Q: The target is a HicB-like antitoxin of toxin-antitoxin system domain-containing protein.

Target sequence: MPHYLIEIFWSDEDDGYIATVPDLPGCSAWGKTQTEAAREIEPAMTAWIDACRKSGDPIPNPSTQARQAA

Starting nanobody, numbered sequentially along the chain: QVQLQESGGGLVQAGGSLRLTCALSERNSSIQVLGWFRQPPGKEREFVASLILRGGVPHYTDSVKGRFTISRDNAENTLYLQMNSLKTEDTAVYYCAATKFFTLTKEAHVKYWGQGTQVTVSS

This is the structural model for those sequences.
Amino acid sequence: MPHYLIEIFWSDEDDGYIATVPDLPGCSAWGKTQTEAAREIEPAMTAWIDACRKSGDPIPNPSTQARQAA
Amino acid sequence: QVQLQESGGGLVQAGGSLRLTCALSERNSSIQVLGWFRQPPGKEREFVASLILRGGVPHYTDSVKGRFTISRDNAENTLYLQMNSLKTEDTAVYYCAATKFFTLTKEAHVKYWGQGTQVTVSS
Repeated sequence: MPHYLIEIFWSDEDDGYIATVPDLPGCSAWGKTQTEAAREIEPAMTAWIDACRKSGDPIPNPSTQARQAA
Repeated sequence: QVQLQESGGGLVQAGGSLRLTCALSERNSSIQVLGWFRQPPGKEREFVASLILRGGVPHYTDSVKGRFTISRDNAENTLYLQMNSLKTEDTAVYYCAATKFFTLTKEAHVKYWGQGTQVTVSS
């Protein structure tokens, strides 16, 4: 598994936390807590990559960098 | 808004087969996964099957593996659930479901629901 940036944020619309992977377009997962969202994104990334392989598409390289520490 | 409309439910004898159809609107295509849930009498709604649209990757709950097949029309507007070797335990209202998330195994993942279609399996 390449080292992708994962972003987690609260969503009022979805009433929960969303984990997204900017370099894997459309790869996202939901959790009731931040920890749950982080747990859910791992199998979602695996499923996304597997679907990408089945489609015959190249797997994106990580290109999104973390923002500077606060 | 994505609208989902199920059809194809009915009464069938145990051991029989039935195919459910879910028509999707042509609105907003942010949907990544389609699926089927069911609500047996007196029980909570439960996951049955899902289809990741990219690559056509299916997933099934254990109790339906080998008996049910989820698939999508090449025209991309219709989801199917082929149900073979039906059991009385499969009696439920079946719901089409769609999500923008890359997981669809519980109700919290669902963004859009259909209205449901009744499947009754008699012995």

A: All structures and binding outcomes here are computed predictions, not measurements.

Q: What is the expected effect of R54L, in the binder's CDR2?

A: Binding should be about the same, so the starting design stays. Arg54 lies against the target's Trp48, Ala51 and Cys52 and forms a salt bridge with Asp57. Leucine keeps only Trp48 and Ala51, where its nonpolar fit may offset the losses.

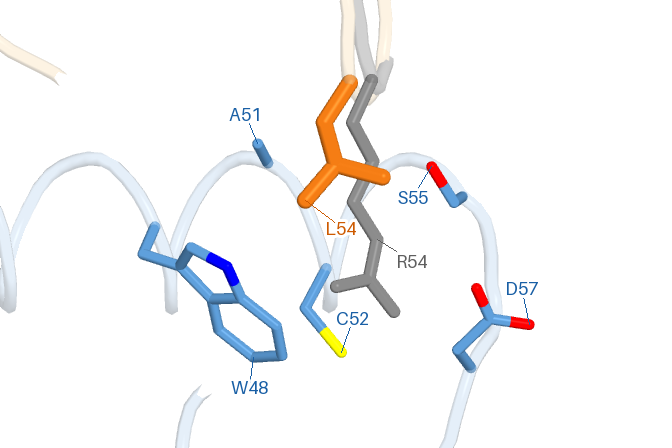
R54L near target Trp48, Ala51 and Asp57, with the old side chain gray, the new one orange and target residues blue. The close-ups each come from a single predicted structure, whose polar contacts are dashed; some don't hold up in repeat predictions, and the text doesn't count them.

Q: Might V33I, in CDR1, be expected to bind more poorly?

A: No, it should bind better, and it becomes the best design so far. Neither valine nor isoleucine steadily touches the target here, so the contacts don't explain the gain.

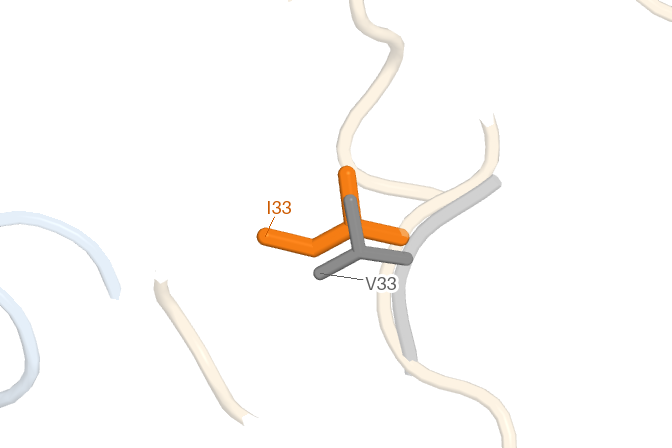
V33I, with no target residue close enough to draw.

Q: With I52L in CDR2 and F102Y in CDR3, is the predicted binder stronger or weaker?

A: Weaker, so both are dropped. Leu52 settles against the target's Ala47, which isoleucine only grazed. Tyr102 keeps phenylalanine's backbone hydrogen bond to target Ser28 and reaches Gly26 and Cys27, but leaves Ala47. The binder's Arg54 and Val57 also lose contacts. Neither replacement can be blamed alone.

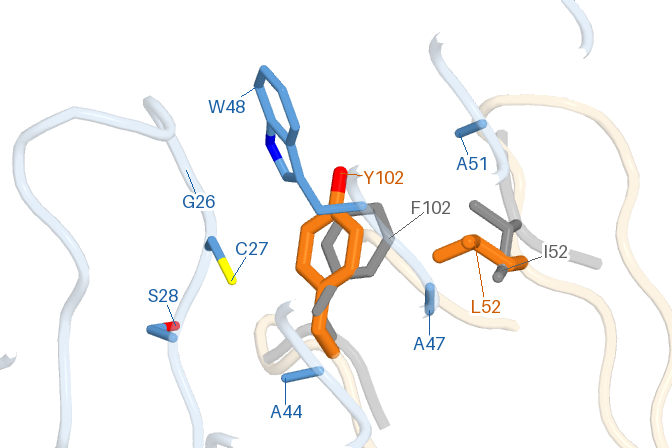
F102Y and I52L near target Gly26, Ser28, Ala47 and Trp48.

Q: What should V57F in CDR2 and K106N in CDR3 do?

A: They are expected to diminish binding and are not kept. Phe57 gives up valine's contact with target Ala51 and only brushes Lys54. Neutral Asn106 loses lysine's salt bridge to target Glu36, and the binder's His109 loses its hydrogen bond to Glu40. Either side of the interface could account for the decline.

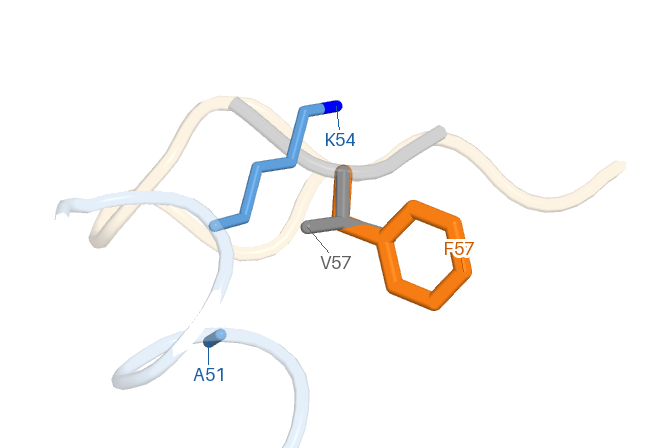
V57F near target Ala51 and Lys54.

Q: Might R54I bind more poorly?

A: Yes, poorer binding is expected, so Arg54 stays. Isoleucine loses the target's Trp48, Cys52 and Asp57 and merely skims Ala51 and Ser55. Branching close to the backbone, it may fit this helix surface less well than leucine did.

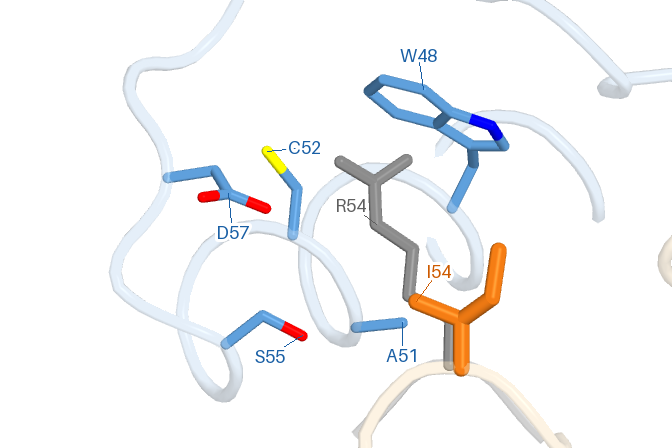
R54I near target Trp48, Ala51, Cys52 and Asp57.

Q: Would F101Y with H109N, both in CDR3, make a stronger or weaker binder?

A: Much weaker, by prediction, and both are discarded. Tyr101 keeps phenylalanine's place against the target's strand residues Ile18, Ser28, Ala29 and Trp30, and hydrogen-bonds to Asp14. Asn109 loses histidine's bond to target Glu40. These modest changes don't readily explain so large a drop.

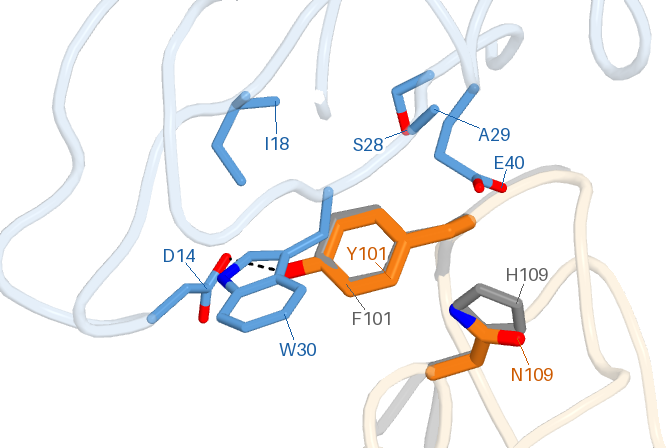
F101Y and H109N near target Asp14, Ile18, Trp30 and Glu40.

Q: What is the expected effect of G55I, in CDR2?

A: A large loss of binding, so glycine stays. Isoleucine presses on the target's Ala51 and Ser55, which glycine hardly touched, but the binder's neighboring Arg54 loses Ala51, Cys52 and its Asp57 salt bridge. The loop probably needs glycine's small size or backbone freedom.

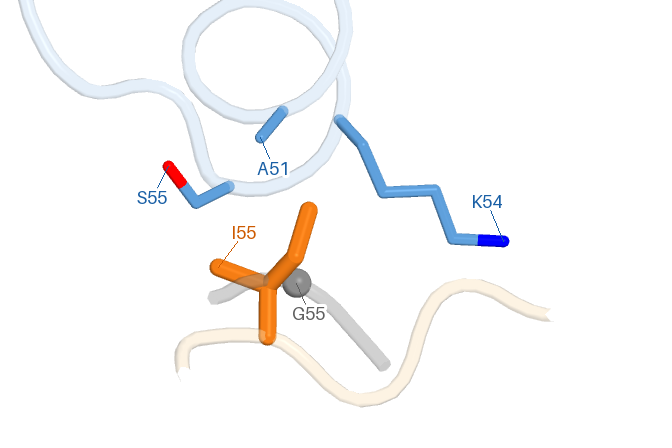
G55I near target Ala51, Lys54 and Ser55.

Q: Might F102A bind more poorly?

A: Yes, far poorer binding is expected, and it is rejected. Alanine retains the backbone bond to target Ser28 and the Ala44 contact, but cannot reach Ala47 or Trp48. The binder's Gln32 gains a hold on target Gly26, while Arg54, Lys106 and Ala108 lose contacts. The ring's nonpolar bulk appears to anchor the interface.

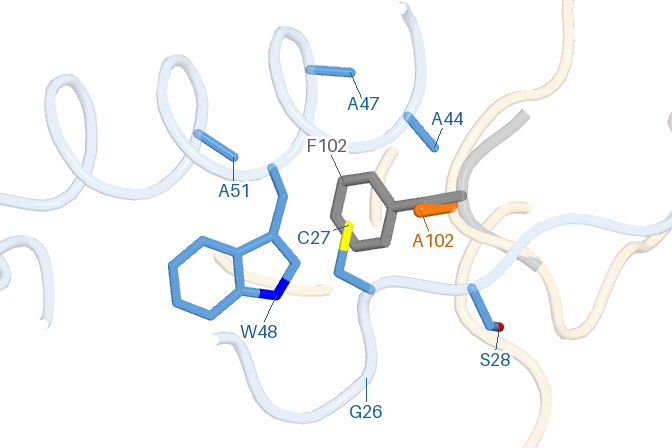
F102A near target Ser28, Ala44, Ala47 and Trp48.

Q: Stronger or weaker with F101I and A108L, both in CDR3?

A: Predicted to be much weaker, so neither is kept. Phe101 and Ala108 both rested on the target's Trp30. The variant has no reliable modelled placement, so its contacts can't be read.

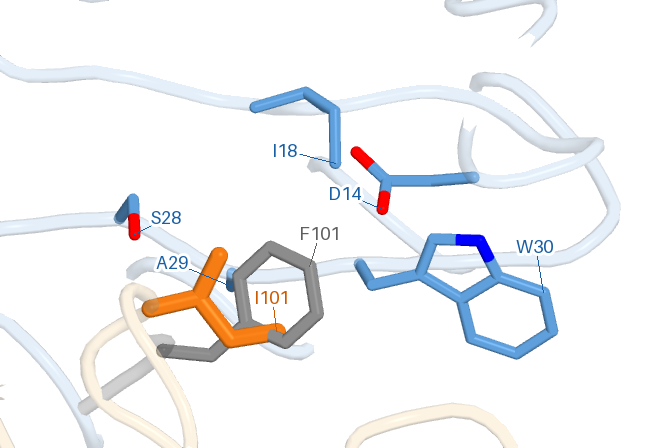
F101I near target Ile18, Ala29 and Trp30.

Q: What should G55D with F102V do?

A: They are expected to diminish binding sharply and are dropped. No trustworthy complex emerges. Both positions fared badly when changed alone, so losing the glycine or the ring could be responsible.

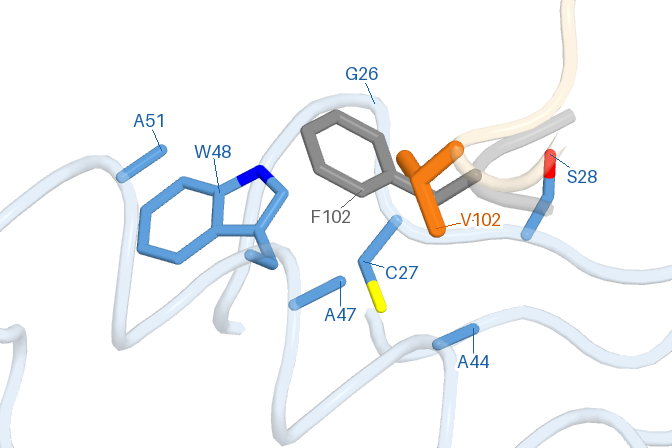
F102V near target Ser28, Ala47 and Trp48.

Q: Might R54L with F101P bind more poorly?

A: Yes, much poorer binding is expected, and the pair is set aside. The binder's placement is again uncertain. R54L was tolerated earlier, so suspicion falls on proline, which removes the aromatic ring facing the target's strands and constrains the backbone.

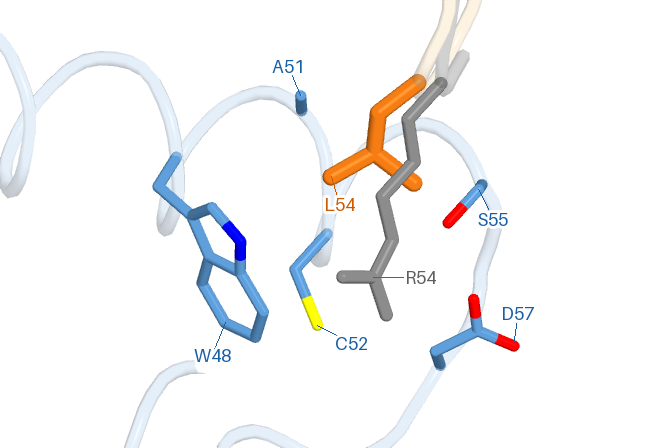
R54L near target Trp48, Ala51 and Asp57, with the variant laid onto the earlier design's pose.

Q: Would I52V give a stronger or weaker binder?

A: Neither; predicted binding is comparable, and Ile52 stays. Isoleucine only grazed the target's Ala47 and Ala51, and valine still grazes Ala51, although the binder's Val57 loses that residue. So light a contact seems to tolerate trimming.

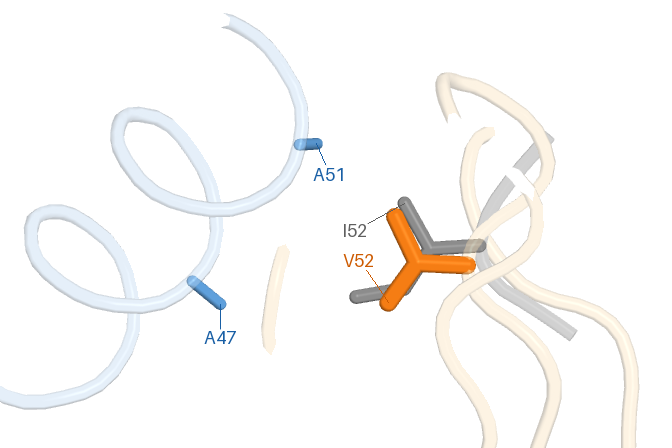
I52V near target Ala47 and Ala51.

Q: What is the expected effect of F102W with H109E?

A: Enhanced binding, making this the best design so far. Trp102 keeps phenylalanine's contacts, adds the target's Cys27 and Ala51, and hydrogen-bonds to the backbone of Gly26. Glu109 meets target Trp30 but trades histidine's hydrogen bond for a like charge near Glu40, and the binder's Val57 leaves Ala51. The larger indole ring plausibly fills the site better, though this trial can't separate the replacements.

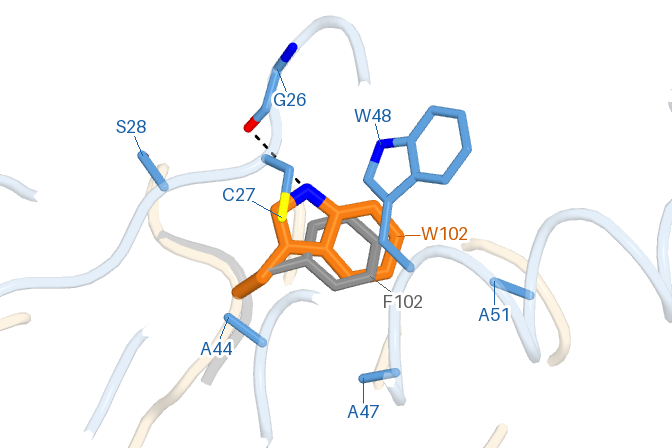
F102W near target Gly26, Cys27, Trp48 and Ala51.

Q: Might R54I bind more poorly in this background?

A: Yes, poorer binding is expected, so it is dropped. Isoleucine keeps the target's Ala51 but has neither arginine's reach to Cys52 nor its charge for Asp57.

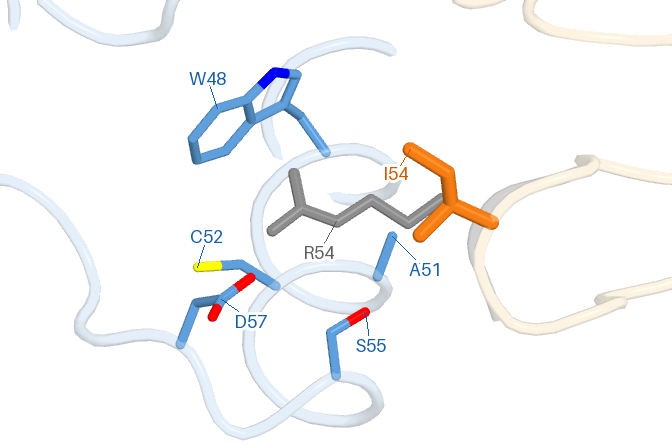
R54I near target Ala51, Cys52 and Asp57.

Q: And R54I together with A108P: stronger or weaker?

A: Neither; predicted binding matches the best design so far, which stays. Ile54 has the same losses as before, and Pro108 rests on target Trp30 as alanine did. Since R54I alone was worse, proline appears to compensate, perhaps by stiffening CDR3.

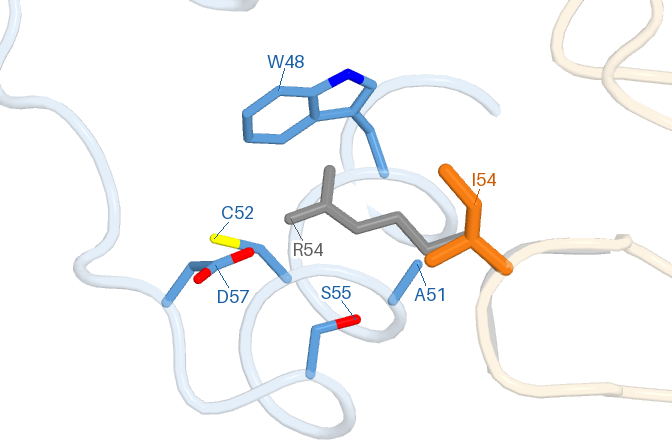
R54I near target Ala51, Cys52 and Asp57.

Q: What should N28D, in CDR1, do with A108P?

A: They are expected to enhance binding, and both join the best design so far. The binder's position 28 has no steady contact before or after, Pro108 stays on target Trp30, and the binder's Lys111 loses a salt bridge to Glu13. Contacts don't explain the gain. The previous trial points to proline, but Asp28 may contribute.

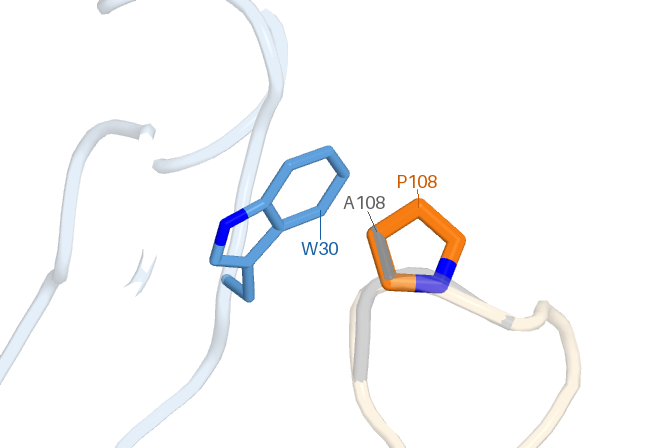
A108P beside target Trp30.

Q: Might G56Y, in CDR2, with F101L bind more poorly?

A: Yes, far poorer binding is expected, and neither is kept. Position 56 makes no steady contact either way. Leu101 holds the target's Ser28 and Ala29 but loses Ile18 and Trp30, suggesting it covers the strands less well than a flat ring. The binder's Lys100 loses its Asp14 salt bridge, while Lys111 regains Glu13. Tyr56 could also disturb its loop.

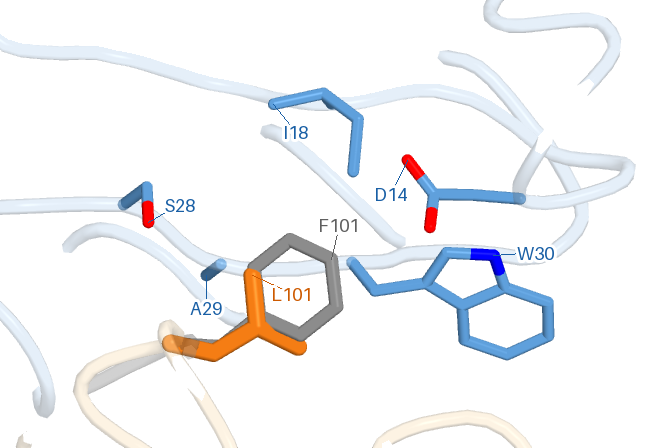
F101L near target Ile18, Ser28, Ala29 and Trp30.

Q: Stronger or weaker with G55S and, in CDR3, K100L?

A: Much weaker, by prediction, so both are rejected. The binder shifts on the target. Ser55 now grazes Asp14 instead of the helix around Ala51, and Leu100 swaps lysine's Asp14 salt bridge for a faint touch on Ser28. The binder's Arg54 also leaves Cys52. Either replacement might cause the shift.

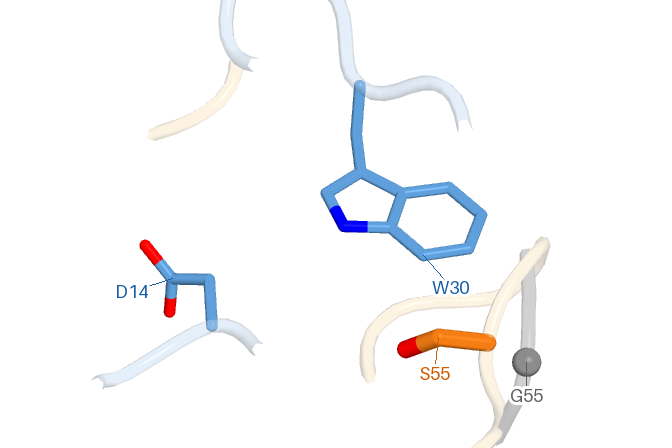
G55S near target Asp14 and Trp30, with the old binder laid onto the new pose.

Q: Which design is best overall?

A: The one carrying N28D, V33I, F102W, A108P and H109E. It is predicted to bind far better than the start, with a confidently modelled interface.

Final sequence: QVQLQESGGGLVQAGGSLRLTCALSERDSSIQILGWFRQPPGKEREFVASLILRGGVPHYTDSVKGRFTISRDNAENTLYLQMNSLKTEDTAVYYCAATKFWTLTKEPEVKYWGQGTQVTVSS

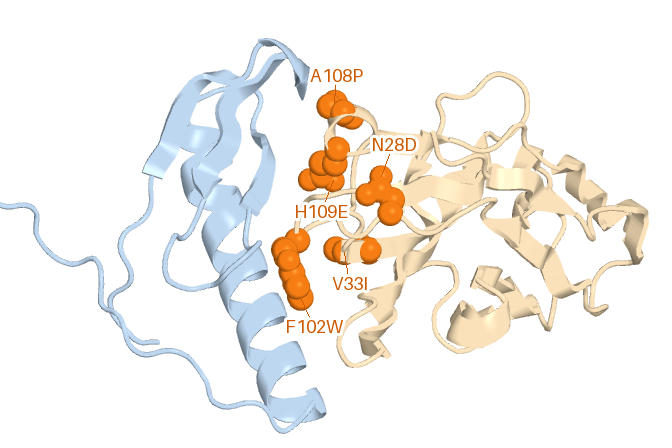
The final complex, with the target pale blue, the binder pale orange and side chains that differ from the start as orange spheres.

Q: What does this target want from a binder?

A: The predictions favor neighboring aromatic residues in CDR3. Phe101 covers the target's strands at Ile18, Ala29 and Trp30. Trp102 lies against the helix at Ala44, Ala47, Trp48 and Ala51 and bonds to the backbone of Gly26 and Ser28.

Around them, the favored design meets acidic target residues with positive charges: Arg54 with Asp57, Lys100 with Asp14, and Lys106 with Glu36 and Glu40. It also has proline at 108 against target Trp30, and isoleucine at 33 without steady contact. The separate worth of Asp28 and Glu109 is unresolved.

The predictions argue against shrinking position 102, adding bulk at Gly55 and putting isoleucine at 54, although leucine was tolerated there. Every variant that replaced Phe101, Lys100 or Lys106 also fared worse, but always alongside another replacement, so those warnings are less certain.